# A nanobody against an Anaerolineae muconolactone isomerase domain-containing protein

Target sequence: MKFLASNQMKQAPTAEVMALFPAEQARVAELMAQGVLEKLYVAADYSKAWLVFQAESEEIARQAVESLPLHKFLQVELTPLAEMN

Starting nanobody: QVQLVESGGGLVQAGGSLRLSCAASGSISSNNTMGWYRQAPGKERELVAAIYSGGSTDYADSVKGRFTISRDNAKNTVYLQMNSLKPEDTAVYYCNFLPSGGGFFALYIGPYWGKGTPVTVSS

Co-folded model of the target and the binder:
Amino acid sequence: MKFLASNQMKQAPTAEVMALFPAEQARVAELMAQGVLEKLYVAADYSKAWLVFQAESEEIARQAVESLPLHKFLQVELTPLAEMN
Amino acid sequence: QVQLVESGGGLVQAGGSLRLSCAASGSISSNNTMGWYRQAPGKERELVAAIYSGGSTDYADSVKGRFTISRDNAKNTVYLQMNSLKPEDTAVYYCNFLPSGGGFFALYIGPYWGKGTPVTVSS
Repeated sequence: MKFLASNQMKQAPTAEVMALFPAEQARVAELMAQGVLEKLYVAADYSKAWLVFQAESEEIARQAVESLPLHKFLQVELTPLAEMN
Repeated sequence: QVQLVESGGGLVQAGGSLRLSCAASGSISSNNTMGWYRQAPGKERELVAAIYSGGSTDYADSVKGRFTISRDNAKNTVYLQMNSLKPEDTAVYYCNFLPSGGGFFALYIGPYWGKGTPVTVSS
């Protein structure tokens, strides 16, 4: 099943947030290599991001979302996607 | 579309100084947030210094009082002045920044990392 995570920043960037950029990039790369994160899209002004997860359930998708280091600084809405198989 | 080129690294003896530069192809303005990071062999890349929209700054505890981050809008360049260097400061140094308007998700388009500029501090 596929799940869309819609992300917005809760707050302006701080040193705590910026310190996590390398770890965030590494975790994203790891999830993509595992096939758990299939695709990501970023708004042209970089203010929003959409991540497409492949998971067996919404709970598993949420665990993947929560594993991202920046998660606690983001407002995230998780939406199940219809399959076009 | 911002390209970043780090420069100014090299070999220096402990107690010495270096000035690192980060030249950007686009505009660097008071609205951009920028960070200098470093990565020592076998270690994770860490934030060293940040300069925020409006000019406030933060530093890692290990460099506070020795390193100064600054920018020169006329040269479209951000600097890291590194004084009283220690062997522990040996690393490759990288810059990164957020575009104007708070667009931090630019980190996902990646990499906004240049090749870095190596710094070696000998005892």

## The site

The nanobody's framework, CDR1 and CDR2 meet a helical stretch of the target around Ala15, Met18 and Pro22. CDR3 reaches from the target's Phe21, Glu24 and Gln25 across strand residues such as Met9 and Val42 to the Tyr46 loop.

All structures and outcomes here are computed, not measured. Numbering is sequential along each chain, with no antibody scheme. Replaced residues belong to the binder, and the residues they touch to the target. Each mutant is built on and compared with the current lead, initially the starting nanobody.

## CDR3 between the target's Phe21 and Tyr46

Gly103→Ser + Leu107→Val changes a glycine that grazes the Tyr46 loop and a leucine against Phe21 and Glu24. Think of the pair as neutral for predicted binding. Ser103 meets Met9 and hydrogen-bonds to Tyr46's backbone, and Val107 adds packing on Gln25. Binder Phe105 loses Tyr46, perhaps offsetting these gains.

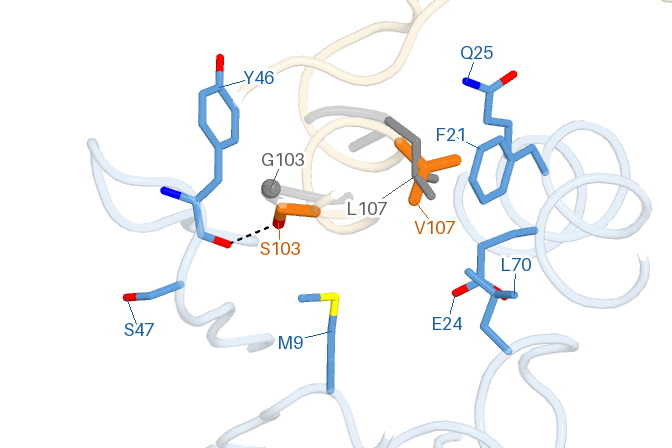
Gly103→Ser + Leu107→Val near target Met9, Phe21, Gln25 and Tyr46, with old side chains gray, new ones orange and target residues blue. Throughout, dashed lines are the polar contacts of just the one model drawn; some don't hold up in repeat predictions, and the text doesn't count them.

Phe104→Ile removes a ring lying against Met9, Val17, Phe21, Leu70 and Leu74. In its presence, modelled binding appears unaffected. Ile104 keeps only Met9 and Phe21 and forms a backbone hydrogen bond with Tyr46, suggesting that the ring's full reach is unnecessary.

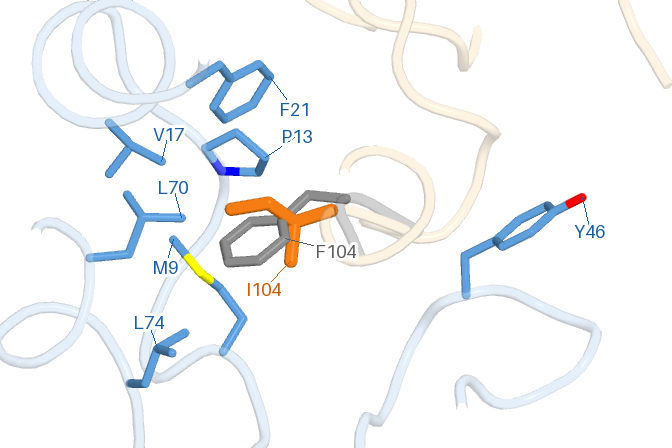
Phe104→Ile with target Met9, Val17, Phe21 and Tyr46.

Leu98→Ile + Phe105→Val alters a leucine on Pro13 and Phe21 and a ring spanning Asn7, Gln8, Tyr46 to Ala49, and Leu74. The computed change in binding is negligible. Ile98 trades Pro13 for Met18, while Val105 only brushes Tyr46. The contacts do not explain why so much lost packing is tolerated.

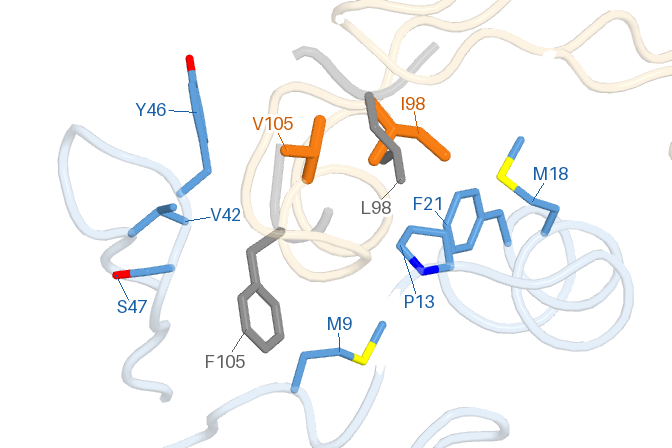
Leu98→Ile + Phe105→Val with target Pro13, Met18, Phe21 and Tyr46.

Phe104→Leu revisits the ring between Met9, Phe21 and their hydrophobic neighbours. The predicted outcome is no real change in affinity. Leu104 retains Met9, Phe21 and Leu70, so an aliphatic side chain again seems sufficient.

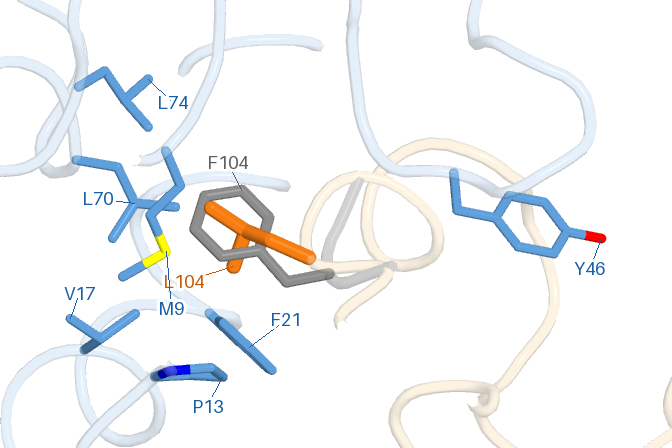
Phe104→Leu with target Met9, Phe21 and Leu70.

Leu107→Pro + Ile109→Gln replaces the leucine on Phe21 and Glu24 and an isoleucine on Val42 and Tyr46. With both applied, predicted binding should persist much as before. Pro107 preserves Phe21 packing and the position's backbone hydrogen bond to Gln25. Gln109 gives up Val42 but hydrogen-bonds to Tyr46, possibly an even trade. The starting nanobody remains the current lead.

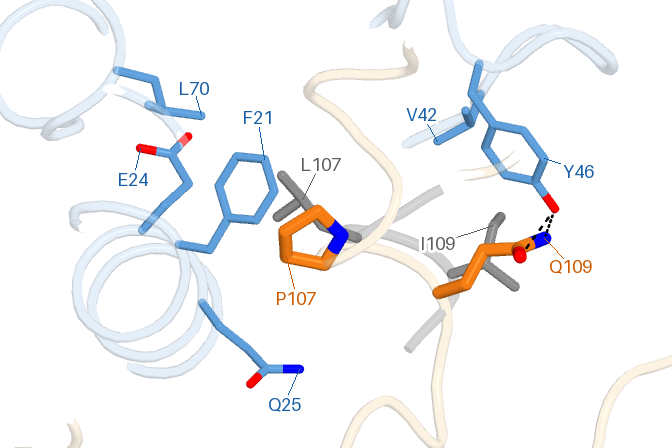
Leu107→Pro + Ile109→Gln with target Phe21, Gln25, Val42 and Tyr46.

Pro99→Leu + Pro111→Ile exchanges one proline resting on Tyr46 and another with no stable contact. Think of this mutant as a predicted downgrade. Leu99 hardly reaches Tyr46, which Ile111 now touches, and new backbone hydrogen bonds form to Tyr46 and Ser47. Prolines restrict backbone motion, so the loop may have lost useful stiffness.

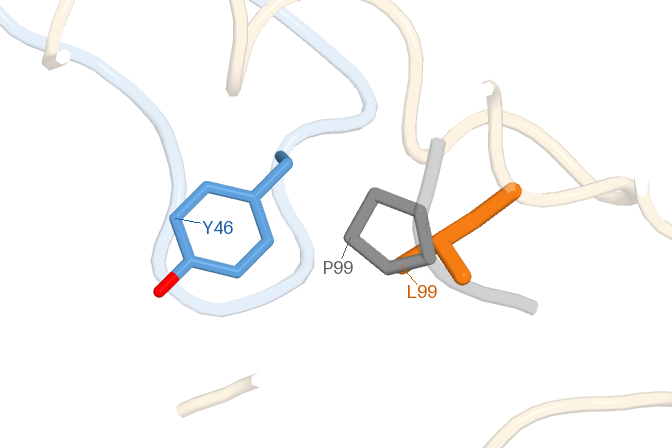
Pro99→Leu beside target Tyr46.

## The target's Pro13 to Gln25 stretch

Tyr52→Gly + Leu98→Tyr changes the leucine on Pro13 and Phe21 and a CDR2 tyrosine that packs on Thr14 and hydrogen-bonds to Ala15's backbone. With these replacements, modelled binding appears diminished. Gly52 makes no lasting contact and Tyr98 keeps only Phe21. Thinner packing around the start of the helix may be responsible, through either replacement.

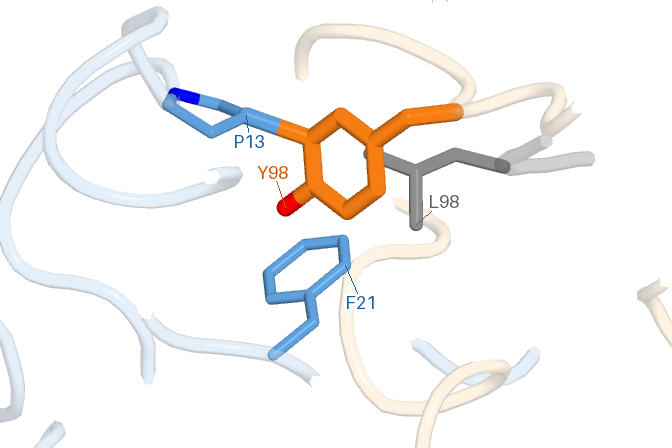
Leu98→Tyr with target Pro13 and Phe21.

Phe104→Val + Leu107→Ile changes the ring covering Met9, Phe21 and their neighbours, and the leucine on Phe21 and Glu24. Computed binding increases, and this mutant becomes the current lead. Val104 holds Met9 and Phe21, Ile107 adds packing on Gln25, and binder Phe105 gains Val42. These β-branched residues may seat the loop better together, though neither is tested alone.

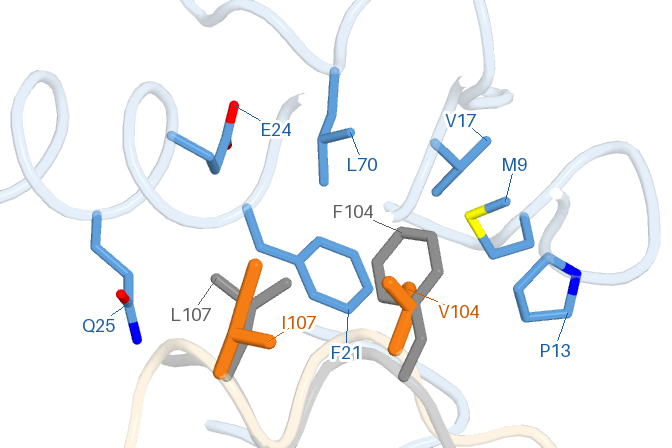
Phe104→Val + Leu107→Ile with target Met9, Phe21, Glu24 and Gln25.

Thr33→Asn replaces a CDR1 threonine that sits against Met18. The prediction is a loss of affinity. Asn33 scarcely touches Met18, and binder Tyr37 and Ala50 stop packing on it, although binder Tyr52 and Leu98 move in. A polar amide probably suits methionine less well than threonine's methyl group does.

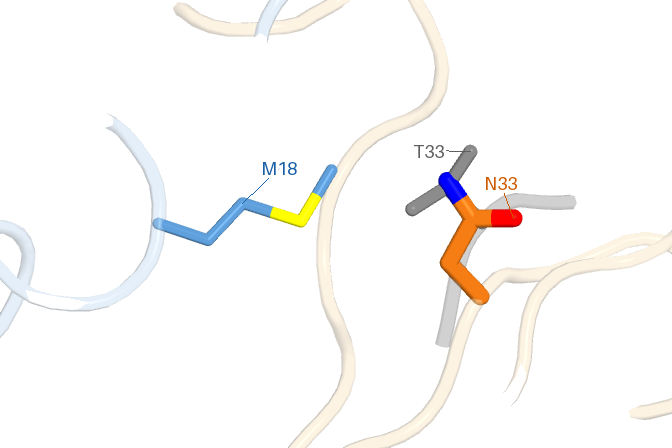
Thr33→Asn beside target Met18.

Leu98→Trp + Phe105→Met changes the leucine on Pro13 and Phe21 and the ring wedged between the Tyr46 loop and the strands. When they are applied, the modelled interaction should weaken. Trp98 swaps Pro13 for Met18, and Met105 loses Asn7, Gln8, Val42 and Ser47. Since valine at 105 was tolerated earlier, bulk at 98 is a plausible but unproven cause.

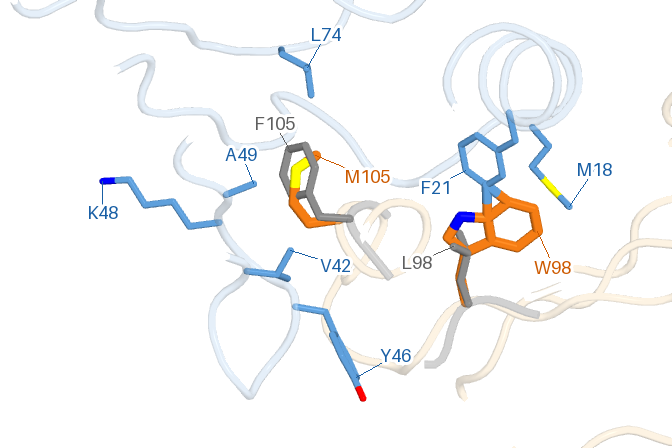
Leu98→Trp + Phe105→Met with target Met18, Phe21, Val42 and Tyr46.

Gly35→Ser adds a side chain where CDR1 only skims Met18. Think of it as neutral for expected binding. Ser35 finds no steady partner, probably being too short and polar to pack on the helix. The current lead is unchanged.

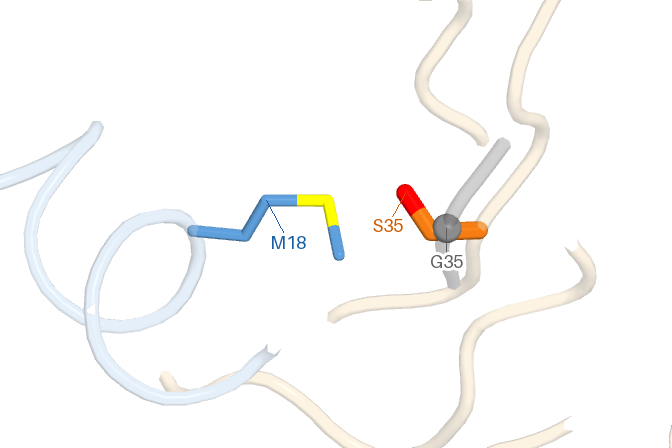
Gly35→Ser beside target Met18.

Val104→Phe + Ile107→Trp puts aromatics in place of the valine on Met9 and Phe21 and the isoleucine on Phe21, Glu24 and Gln25. With both present, predicted binding appears reduced. Phe104 packs only on Met9, while Trp107 loses Glu24 and the backbone hydrogen bond to Gln25. The rings may crowd each other around Phe21.

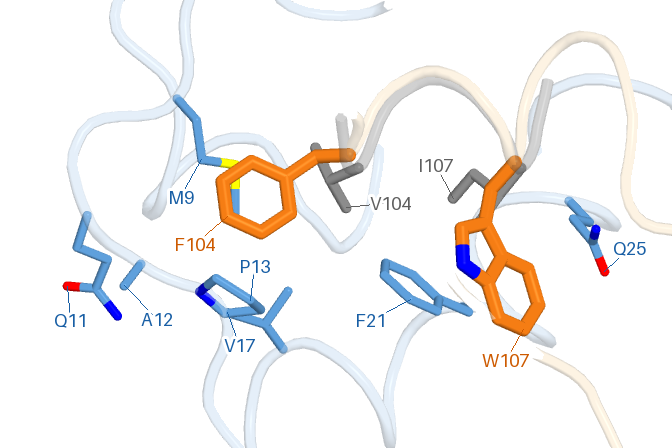
Val104→Phe + Ile107→Trp with target Met9, Phe21 and Gln25.

Gly35→Met + Tyr52→Phe changes the glycine near Met18 and the tyrosine on Thr14 and Ala15. Computed binding goes up, making this the current lead. Met35 reaches Met18 and Phe21, while Phe52, without a hydroxyl, gives up the Ala15 hydrogen bond and shifts onto Met18. Fuller nonpolar cover of the helix is a likely reason, with credit belonging to the pair.

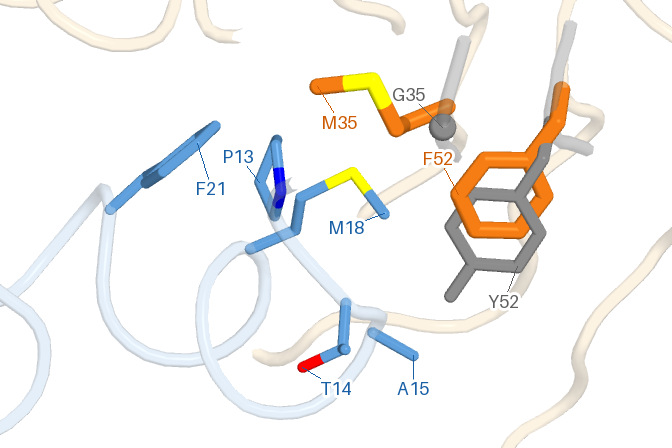
Gly35→Met + Tyr52→Phe with target Thr14, Ala15, Met18 and Phe21.

## CDR3 from the target's Tyr46 to Glu24

Ala106→Arg lengthens a small side chain that rests on Tyr46. The predicted outcome is a large gain of affinity, and the mutant becomes the current lead. Arg106 still packs on Tyr46, and binder Val104 picks up Pro13. Arginine can lie along an aromatic ring in a cation–π interaction, but the contacts alone do not account for so large an effect.

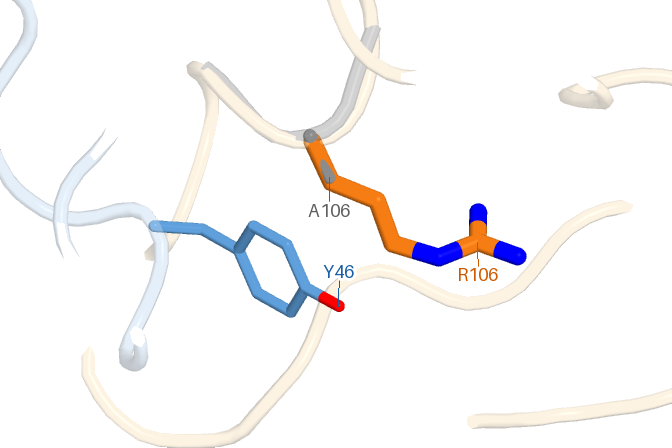
Ala106→Arg beside target Tyr46.

Tyr108→Ser removes a ring that hydrogen-bonds to Glu24 and packs on Glu24, Val28, Leu40, Val42 and Ala49. Once it is applied, predicted binding should weaken sharply. Ser108 touches only Phe21 and Glu24, and binder Ile107 loses packing on Glu24 and Gln25. Serine's hydroxyl does not recover the side-chain hydrogen bond, and the hydrophobic pocket is probably left underfilled.

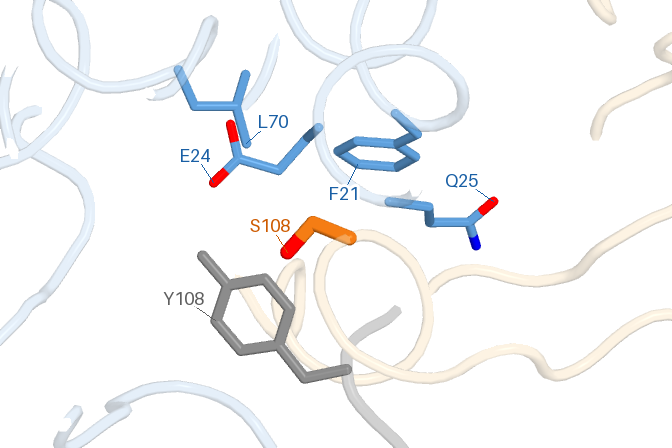
Tyr108→Ser with target Phe21, Glu24 and Gln25, the old binder overlaid on the new pose.

Tyr108→Ala cuts the same side chain, which links Glu24 to the strands, down to a methyl group. Think of it as a predicted downgrade, though milder than serine. Ala108 reaches only Phe21. In both mutants binder Ile109 moves onto Leu40 and binder Gly110 hydrogen-bonds to Gln25, apparently without making up for the tyrosine.

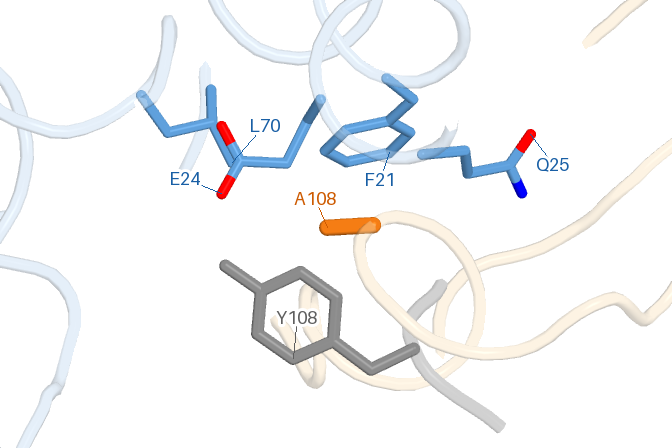
Tyr108→Ala with target Phe21, Glu24 and Gln25, the old binder superposed on the new pose.

## What the target wants

The best design carries Gly35→Met + Tyr52→Phe + Phe104→Val + Ala106→Arg + Leu107→Ile. It is predicted to bind far better than the starting nanobody, with a confidently modelled interface.

Final nanobody: QVQLVESGGGLVQAGGSLRLSCAASGSISSNNTMMWYRQAPGKERELVAAIFSGGSTDYADSVKGRFTISRDNAKNTVYLQMNSLKPEDTAVYYCNFLPSGGGVFRIYIGPYWGKGTPVTVSS

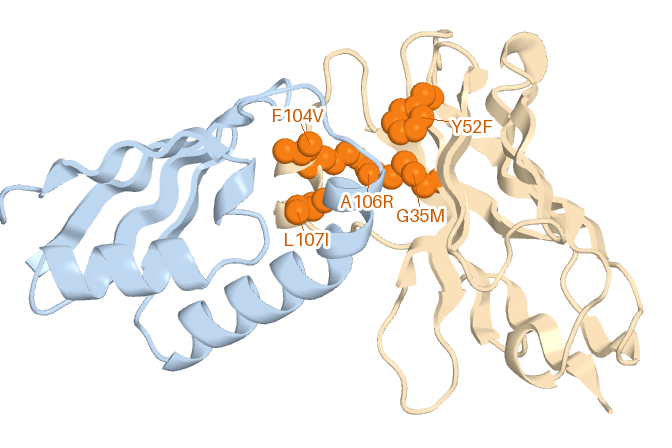
The whole final complex, with the target pale blue, the binder pale orange and side chains that differ from the start as orange spheres.

The predictions most clearly favor two CDR3 residues: Tyr108, which hydrogen-bonds to target Glu24 while covering Val28, Leu40 and Val42, and Arg106 against target Tyr46. Around the target's Met18 and Phe21 they favor nonpolar packing, supplied by binder Thr33, the Met35 and Phe52 pair, and the compact Val104 and Ile107 pair. Binder Phe105 makes broad contact, yet a mutant with valine there holds level.

The predictions disfavor small residues at binder position 108 and asparagine at 33. On the weaker evidence of paired replacements, they also argue against large aromatics at 98, aromatics at both 104 and 107, glycine at 52, and removing both Pro99 and Pro111.